# Substitutions in a nanobody designed against yeast YOR238W

The target was YOR238W, an uncharacterized Saccharomyces cerevisiae protein: MDEKVELILVPCHSIWKSSSHPSDNSVNLGQLPEYWHLAPFQYEGNDHLAFIKHGLTAIKLLLQRFDTATVIFSGSQTKKEAGAISEAQSYYFLFEKLIRYVMSNDNIDVPNFDNELRLLLKEVKNLLSSQNVNVDELFYGGSITTEEFSLDSFDNLIYSIYRFEEVNKKFPQKITIIGFAFKMPRFISCHAKAIDYPQSNITYIGIDPKPANYNQTQLSKYYDDLVQMEDKNALSLFSSDWYATKDRLLTKKRSRNPFNRTAPYAQNIFCKENGKRIEGIEDDEEYFETKIKCKMPWSSPRQ

The starting binder was a nanobody (VHH): QLQLVESGGGLVQAGGSLRLSCTASGSDYAMGWFRQGPGKEREFVASISWSGGTTYYADSVKGRFTISRDNAKNTLYLQMNSLKSEDTAVYYCAAGEWYSDLSYDYWGKGTRVTVSS

Predicted structure:
Amino acid sequence: MDEKVELILVPCHSIWKSSSHPSDNSVNLGQLPEYWHLAPFQYEGNDHLAFIKHGLTAIKLLLQRFDTATVIFSGSQTKKEAGAISEAQSYYFLFEKLIRYVMSNDNIDVPNFDNELRLLLKEVKNLLSSQNVNVDELFYGGSITTEEFSLDSFDNLIYSIYRFEEVNKKFPQKITIIGFAFKMPRFISCHAKAIDYPQSNITYIGIDPKPANYNQTQLSKYYDDLVQMEDKNALSLFSSDWYATKDRLLTKKRSRNPFNRTAPYAQNIFCKENGKRIEGIEDDEEYFETKIKCKMPWSSPRQ
Amino acid sequence: QLQLVESGGGLVQAGGSLRLSCTASGSDYAMGWFRQGPGKEREFVASISWSGGTTYYADSVKGRFTISRDNAKNTLYLQMNSLKSEDTAVYYCAAGEWYSDLSYDYWGKGTRVTVSS
């Protein structure tokens, strides 16, 4: 009997360009910002290095919990210029390439990785070697997969729960989310609560972006701005629109779907029978009390 | 929907200066400039936080280009000094919500800059 009980969730934030190659015969392992479809704000913080740290941290945890965990990369086909490739699938390709690279090379000193990422990569290589890991089994054996329909962080959580059930035939008893530290409150204090997922069963591991060559004053300002904009653009919005069915959050969600993807998760109560999303929930608290609380497969037992 | 309109492109001699503008129909976005030279992929030039307090530049333009914004006018600027022939490109204004879960971008139609030797 499969004993998979833990979802290790990696919300994705960009699309890796697998076809980009430097002219100097080095290999594209995602280490340069031009290897990604980055938004303007993602350059300052070297966000692409954080994306790699998130995925490697997930694989590290999987190697320590191989029999009981499934890693899910979560993100849709969000960039028209990238074509019909999802963020999640691009992460899957990158991390398979990166893991095969470290298994095939003694020298894994990747140019442009920062010190934190170099240490993390070395830790992962050591675990792979000490456990004599079969890379084909790691990537093709069902321990790492994708969720490719999410259009925001609420979707990252709820769709990955249903994707976990789709592949493992049961809902996760434990969730570990690996993402940006500044986003933890929206996942823990908004999304998990909005779907009645038990707080004791969900953990958040945060790794923030890191601007290069900033002094302490510049770093403080950067992280203060990061938290302020998180509150303005996401946390405060989700606090008044728990399920992202209204106004600004719905408009953002629609704009992230240039390829008109519809999630296939038949048991998802936030979709209508025809697969379309539920929209326009006027009273989120009443919706929670009447449709969600104590009624989800993952809800705590009534007593 | 956010609308972005660039202006200020033109023909300029090497070593000269040019100032690009981009008018946005809204605020609260991180904004930046990208460019696409003949036969090349679009590349990053510079970005600025929504507050205007933090700027970032590609290595190829550091010290020569200055990004700024006037939030009262919803206008982004790029001051380009000491222009070189390799700066010849279509320059695009771009905007994105700072630190959204899933990135998406708004792009202008571009303004052409030609640097003659």
């Amino acid at each position: 009997m499969d004993e998979k009980v833990e979802l290790i969730l990696v919300p994705c934030h960009s699309i890796w360009k697998s076809s980009s190659h430097p002219s100097d015969n080095s290999v594209n392992l995602g280490q340069l910002p031009e290897y990604w479809h980055l938004a303007p704000f993602q350059y300052e913080g070297n966000d692409h290095l954080a994306f790699i740290k998130h995925g490697l941290t997930a694989i590290k945890l999987l190697l320590q919990r191989f029999d009981t965990a499934t890693v899910i990369f979560s993100g849709s086909q969000t960039k028209k210029e990238a074509g019909a490739i999802s963020e999640a699938q691009s992460y899957y390709f990158l991390f398979e390439k990166l893991i095969r690279y470290v298994m095939s090379n003694d020298n894994i000193d990747v140019p442009n990785f920062d010190n934190e990422l170099r240490l993390l990569l070395k830790e992962v290589k050591n675990l792979l070697s000490s456990q004599n890991v079969n890379v084909d089994e790691l990537f093709y054996g069902g321990s790492i997969t994708t969720e490719e329909f999410s259009l925001d962080s609420f979707d990252n959580l709820i769709y990955s729960i249903y994707r976990f059930e789709e592949v493992n035939k049961k809902f996760p008893q434990k969730i570990t989310i690996i993402g940006f530290a500044f986003k933890m409150p929206r996942f823990i204090s908004c999304h998990a609560k909005a779907i009645d997922y038990p707080q004791s069963n969900i953990t958040y591991i945060g790794i923030d972006p890191k601007p290069a060559n900033y002094n302490q004053t510049q770093l403080s300002k950067y992280y203060d701005d990061l938290v302020q904009m998180e509150d303005k653009n996401a946390l405060s919005l989700f606090s008044s629109d728990w399920y992202a069915t209204k106004d600004r959050l719905l408009t953002k969600k629609r704009s992230r779907n240039p390829f008109n993807r519809t999630a296939p998760y038949a048991q998802n109560i936030f979709c209508k029978e025809n697969g379309k999303r539920i929209e326009g929930i006027e009273d989120d608290e009443e919706y929670f009390e009447t449709k969600i609380k104590c009624k989800m497969p993952w809800s705590s037992p009534r007593q | 929907q956010l609308q972005l309109v660039e202006s200020g492109g033109g023909l300029v001699q090497a070593g000269g200066s040019l100032r690009l503008s981009c008018t946005a129909s809204g605020s609260d976005y991180a904004m930046g400039w990208f460019r696409q030279g003949p036969g090349k992929e679009r590349e990053f030039v510079a970005s600025i936080s929504w507050s205007g307090g933090t700027t970032y530049y590609a290595d190829s333009v550091k010290g020569r280009f200055t990004i700024s914004r006037d939030n009262a006018k919803n206008t982004l600027y790029l001051q380009m000094n000491s222009l070189k022939s390799e700066d010849t490109a279509v320059y695009y204004c771009a905007a994105g919500e700072w630190y959204s879960d899933l990135s998406y971008d708004y792009w202008g139609k571009g303004t052409r800059v030609t640097v003659s030797s």

The site was largely helical. Target residues Pro40, Phe41, Tyr43, Leu226 and Met229 offered hydrophobic surface, alongside charged groups such as Glu44, Arg186, Lys232 and Lys252. Numbering is sequential along each chain and follows no antibody scheme. All structures and binding outcomes here were computed by a model, not measured.

## Candidate 1: Ser27→Thr, Thr54→Ser

Binder Ser27 had no lasting target contact, while Thr54 rested against target Glu44 and Tyr214. The substitutions were predicted to be tolerated, and the starting design remained the baseline, the best design so far. Thr27 also found no partner. Ser54 hydrogen-bonded to Glu44, perhaps an even trade for the lost packing.

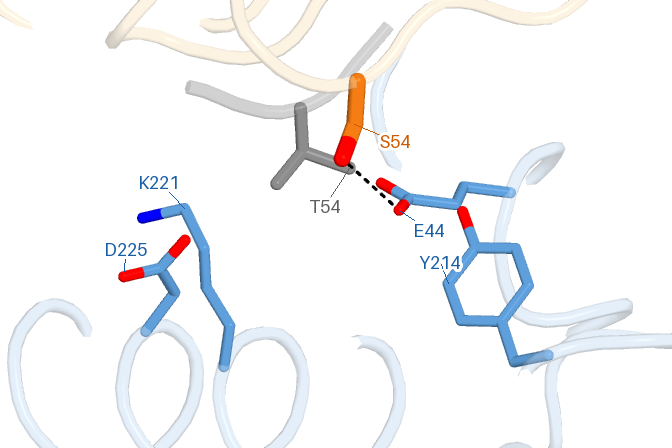
Thr54→Ser is shown near target Glu44 and Tyr214, with the old side chain gray, the new one orange and target residues blue. Dashes in these pictures mark polar contacts in a single prediction; a bond that most other predictions lack is treated as absent in the text.

## Candidate 2: Thr54→Ser, Trp98→Tyr

The same serine was paired with replacement of binder Trp98, which lay against target Phe41, Tyr222 and Met229. This candidate ranked higher and became the baseline. Ser54 again bonded to target Glu44. Tyr98 gave up Tyr222 but kept the other two contacts and a backbone hydrogen bond to target Asn233. The smaller ring may have suited this combination, but it was not tested alone.

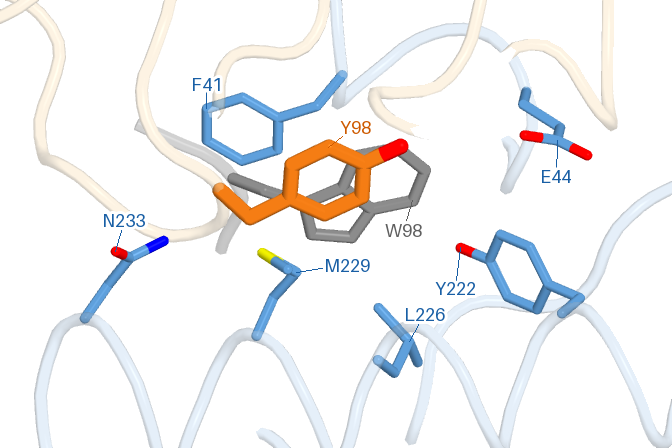
Trp98→Tyr is shown among target Phe41, Tyr222, Met229 and Asn233.

## Candidate 3: Gly96→Thr, Tyr98→Trp

Binder Gly96 only grazed target Pro40 and Phe41, whereas Tyr98 engaged Phe41, Met229 and Asn233. Predicted affinity held steady, and the baseline stayed. Thr96 met target Ala39 and Phe41, but Trp98 lacked the Asn233 bond, so gain and loss may have cancelled.

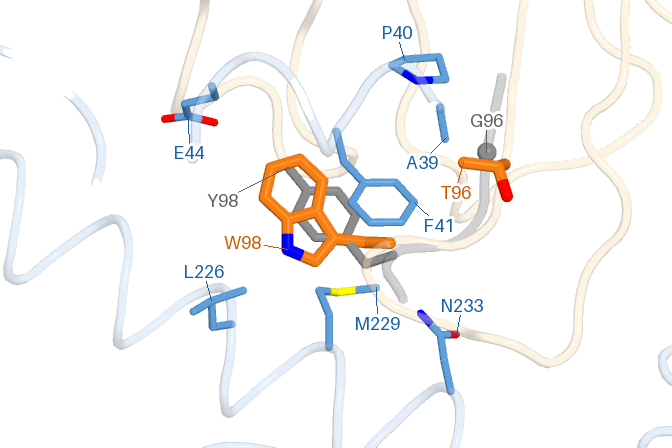
Gly96→Thr and Tyr98→Trp appear beside target Ala39, Phe41 and Met229.

## Candidate 4: Trp50→Tyr, Tyr98→Trp

Binder Trp50 and Tyr98 both leaned on target Met229. With their rings exchanged, the candidate ranked slightly lower. Both positions kept Met229, but Trp98 traded target Phe41 and Asn233 for Asp225 and Leu226, possibly a poorer seat for the loop.

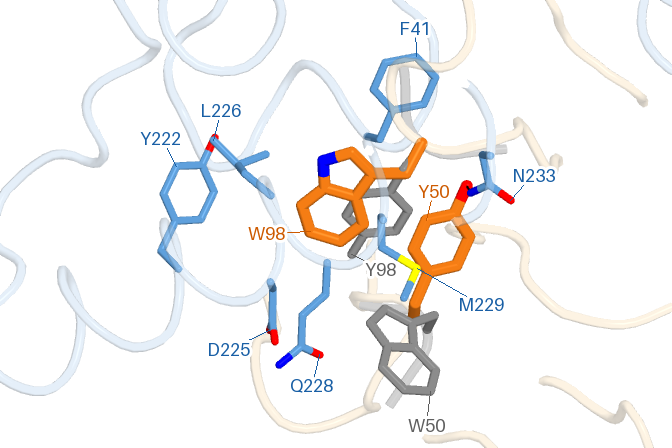
Trp50→Tyr and Tyr98→Trp are drawn with target Phe41, Asp225, Leu226 and Met229.

## Candidate 5: Ser54→Gln, Tyr98→Trp

Binder Ser54 hydrogen-bonded to target Glu44, and Tyr98 lay on target Phe41 and Met229. Replacing both left the ranking about level, and neither substitution was kept. Gln54 contacted target Tyr214 instead of Glu44, while Trp98 added Tyr222 and Leu226. The wider packing may only have compensated for the lost bond.

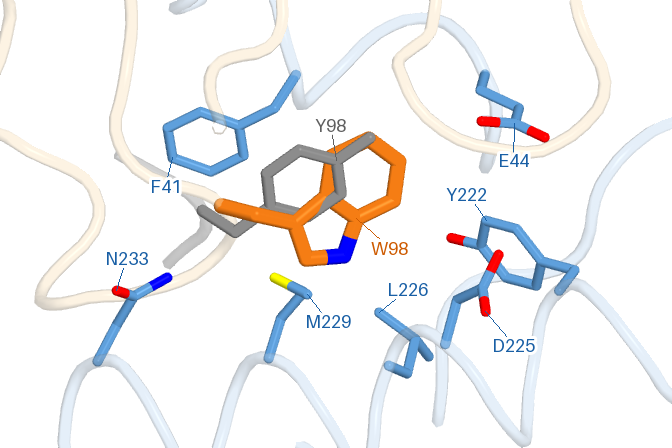
Tyr98→Trp is shown with target Phe41, Tyr222, Leu226 and Met229.

## Candidate 6: Ser47→Tyr, Tyr98→Pro, Leu102→Thr

Binder Ser47 touched target Pro40, Tyr98 covered Phe41 and Met229, and Leu102 skimmed Thr78 and Glu87. The trio was predicted to be tolerated but was not carried forward. In a shifted pose, Tyr47 added target Phe41 and Glu44, and Thr102 met Asp152, Lys252 and Arg256. Pro98 preserved the tyrosine's contacts, suggesting that they did not require an aromatic ring.

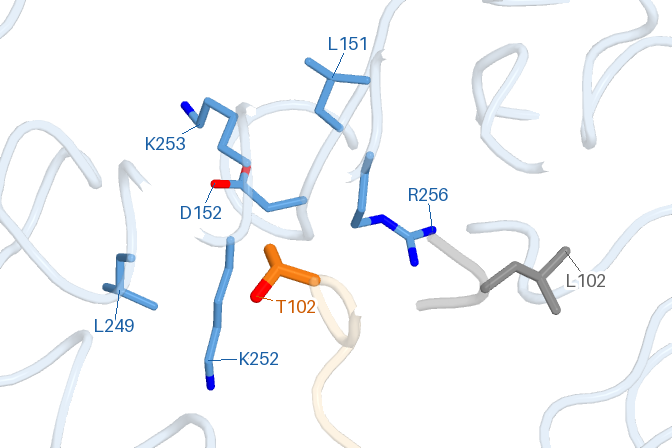
Leu102→Thr is shown near target Asp152, Lys252 and Arg256, with the old binder laid onto the new pose.

## Candidate 7: Gly53→Glu, Leu102→Thr

Binder Gly53 made only glancing contact with target Lys221, as Leu102 did with Thr78 and Glu87. Predicted affinity rose, and both substitutions entered the baseline. Glu53 formed a salt bridge with Lys221, while Thr102 had no stable partner. The charge pair was a plausible cause, though shedding a little-used hydrophobic side chain may also have helped.

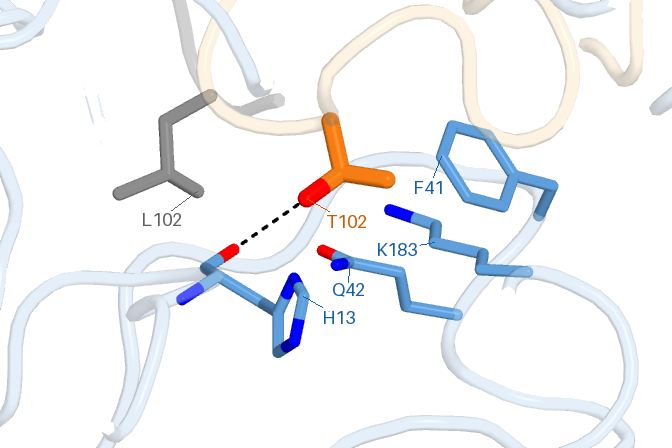
Leu102→Thr appears with target His13, Phe41, Gln42 and Lys183, with the old binder superimposed on the new pose.

## Candidate 8: Tyr98→Ile, Tyr99→Phe, Thr102→Gln

Both binder tyrosines touched target Phe41, and Tyr99 also reached Phe182 and Leu226 and hydrogen-bonded to Asp47. Binder Thr102 was unengaged. The candidate ranked alongside the baseline and did not replace it. Ile98 retained hydrophobic packing. Phe99, lacking the hydroxyl, lost Asp47 and moved toward target Asn233, Ala234 and Lys252. Gln102 bonded to the backbone of target Asp152, perhaps balancing that loss.

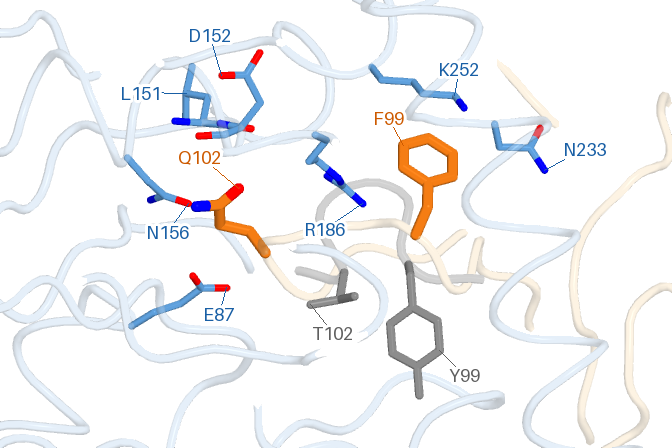
Tyr99→Phe and Thr102→Gln are drawn with target Asp152, Arg186, Asn233 and Lys252.

## Candidate 9: Ser47→Tyr, Tyr98→Pro

Binder Ser47 sat against target Pro40, and Tyr98 against Phe41 and Met229. The pair was expected to leave affinity about unchanged, so the baseline stood. Pro98 again kept the tyrosine's contacts. Tyr47 spread onto target Phe41 and Glu44, but binder Ser54 lost its Glu44 bond, which may have offset any gain.

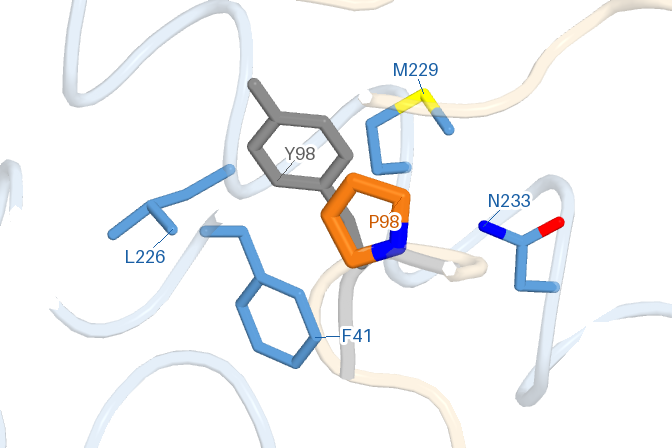
Tyr98→Pro is shown beside target Phe41, Met229 and Asn233.

## Candidate 10: Glu53→Gly, Tyr98→Trp, Thr102→Met

Binder Glu53 paired with target Lys221, Tyr98 lay on Phe41 and Met229, and Thr102 had no regular partner. With all three replaced, predicted affinity fell. Trp98 kept the same contacts and Met102 reached target Thr78, Ser255 and Arg256. However, the Lys221 salt bridge disappeared, as did one between binder Glu97 and target Arg248. The added packing apparently could not replace these charge pairs.

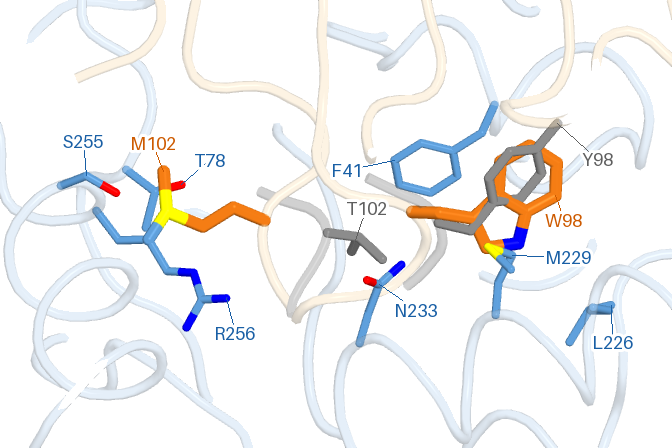
Tyr98→Trp and Thr102→Met appear with target Phe41, Thr78, Met229 and Arg256.

## Candidate 11: Ser47→Tyr

Binder Ser47, next to target Pro40, was now replaced alone. The substitution was predicted to be damaging. Tyr47 gained target Phe41 and a hydrogen bond to Glu44, yet binder Glu53 lost target Lys221 and binder Tyr56 lost target Tyr43. The bulky ring may have disturbed the surrounding fit. Candidate 9 differed only by Pro98, which therefore appeared to offset the cost.

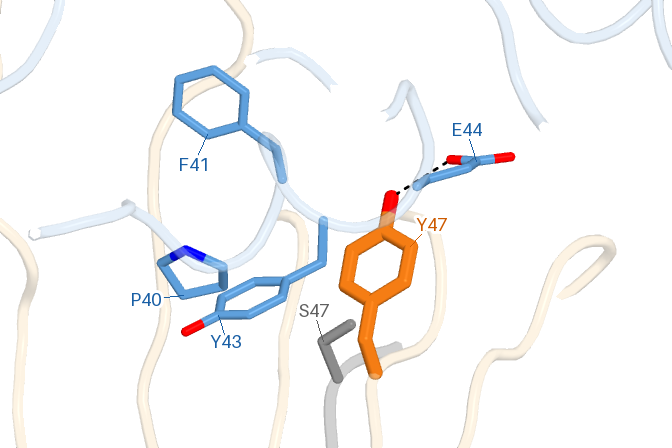
Ser47→Tyr is shown with target Pro40, Phe41, Tyr43 and Glu44.

## Candidate 12: Ser54→Arg, Tyr98→Pro, Ser103→Asp

Binder Ser54 bonded to target Glu44, Tyr98 covered Phe41 and Met229, and Ser103 brushed several target residues, including Lys79 and Arg256. The combination was expected to enhance affinity and became the baseline. Arg54 formed salt bridges with target Glu44 and Asp225 and lay against Tyr222. Pro98 kept its predecessor's contacts, and Asp103 touched Phe41. A long cation spanning two acids and a proline stiffening the loop could both have helped, but neither was isolated here.

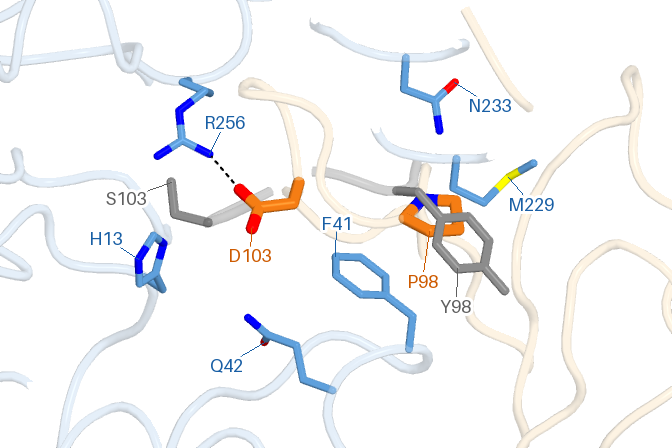
Tyr98→Pro and Ser103→Asp are shown near target Phe41, Met229 and Arg256, with the old binder overlaid on the new pose.

## Candidate 13: Asp28→Arg, Ala94→Phe, Ser100→Gln

Binder Asp28 formed a salt bridge with target Lys232, while Ala94 scarcely reached Pro40 and Ser100 grazed Asn233 and Lys252. This candidate ranked far lower. Arg28 put a positive charge beside Lys232, Phe94 pressed on Pro40, and Gln100 bonded to target Lys183 and Arg186. The pose moved, and binder Arg54 lost packing against target Tyr222 and Asp225. Charge repulsion was a likely contributor, though added bulk could have shared the blame.

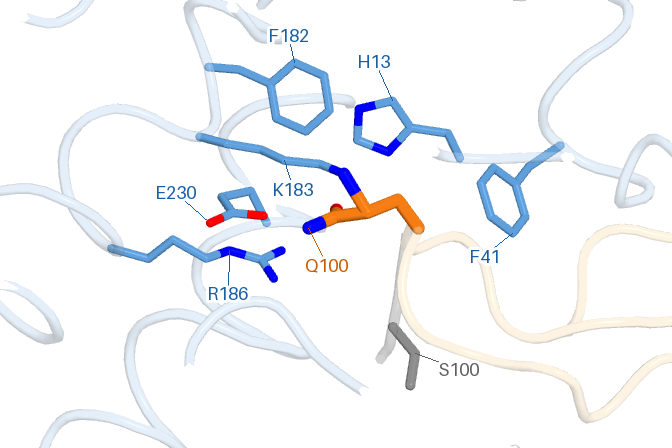
Ser100→Gln is drawn near target Lys183 and Arg186, with the old binder laid onto the new pose.

## Candidate 14: Ser47→Thr, Glu97→Val

Binder Ser47 now touched target Pro40 only lightly, while Glu97 bridged target Arg248 and Lys252. The pair was expected to reduce affinity and was dropped. Thr47 hydrogen-bonded to the Pro40 backbone and Val97 met target Asn233, which probably did not repay the loss of the salt bridges.

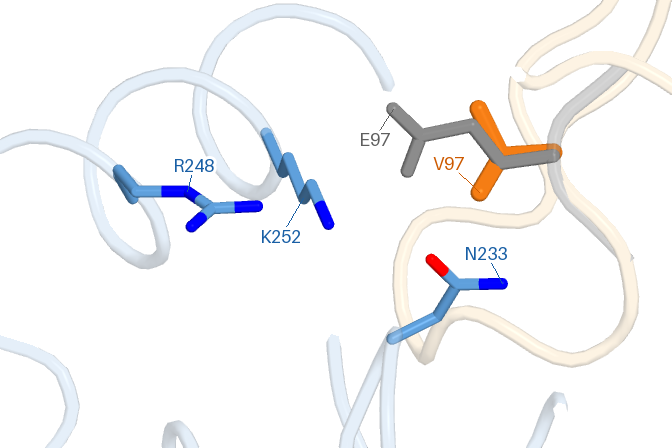
Glu97→Val is shown with target Asn233, Arg248 and Lys252.

## The final design and what the predictions favored

Candidate 12 was the best overall: QLQLVESGGGLVQAGGSLRLSCTASGSDYAMGWFRQGPGKEREFVASISWSGERTYYADSVKGRFTISRDNAKNTLYLQMNSLKSEDTAVYYCAAGEPYSDTDYDYWGKGTRVTVSS

Relative to the start, it carried Gly53→Glu, Thr54→Arg, Trp98→Pro, Leu102→Thr and Ser103→Asp. It ranked far higher than the starting design, and its interface was predicted with moderate confidence.

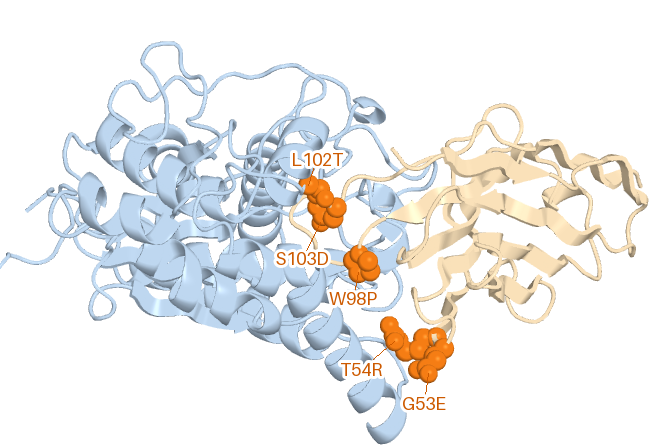
The final complex is shown with the target pale blue, the binder pale orange and side chains that differ from the start as orange spheres.

The predictions favored hydrophobic packing surrounded by matched charges. Binder Pro98 and Tyr99 covered target Phe41, with Pro98 and Trp50 on target Met229, while binder Phe34, Phe44 and Tyr56 met target Tyr43. Position 98 accepted several side chains with nonpolar surface, and proline was large enough.

Among charged groups, the favored design had arginine at binder position 54, between target Glu44 and Asp225. It kept acids at binder position 28 for target Lys232, and at 97 for Arg248 and Lys252. Binder Asp101 and Asp105 paired with target Arg186 and Lys79, respectively, but were never varied. Binder Glu53 and Thr102 arrived together in a gain, although the bridge to target Lys221 was not among the final contacts.

The predictions disfavored combinations that removed or reversed the acids at binder positions 28, 53 or 97, as well as tyrosine at 47 without Pro98. Extra packing from larger side chains repeatedly brought no predicted gain. Most substitutions were tested in groups, so these preferences for individual positions remained inferences.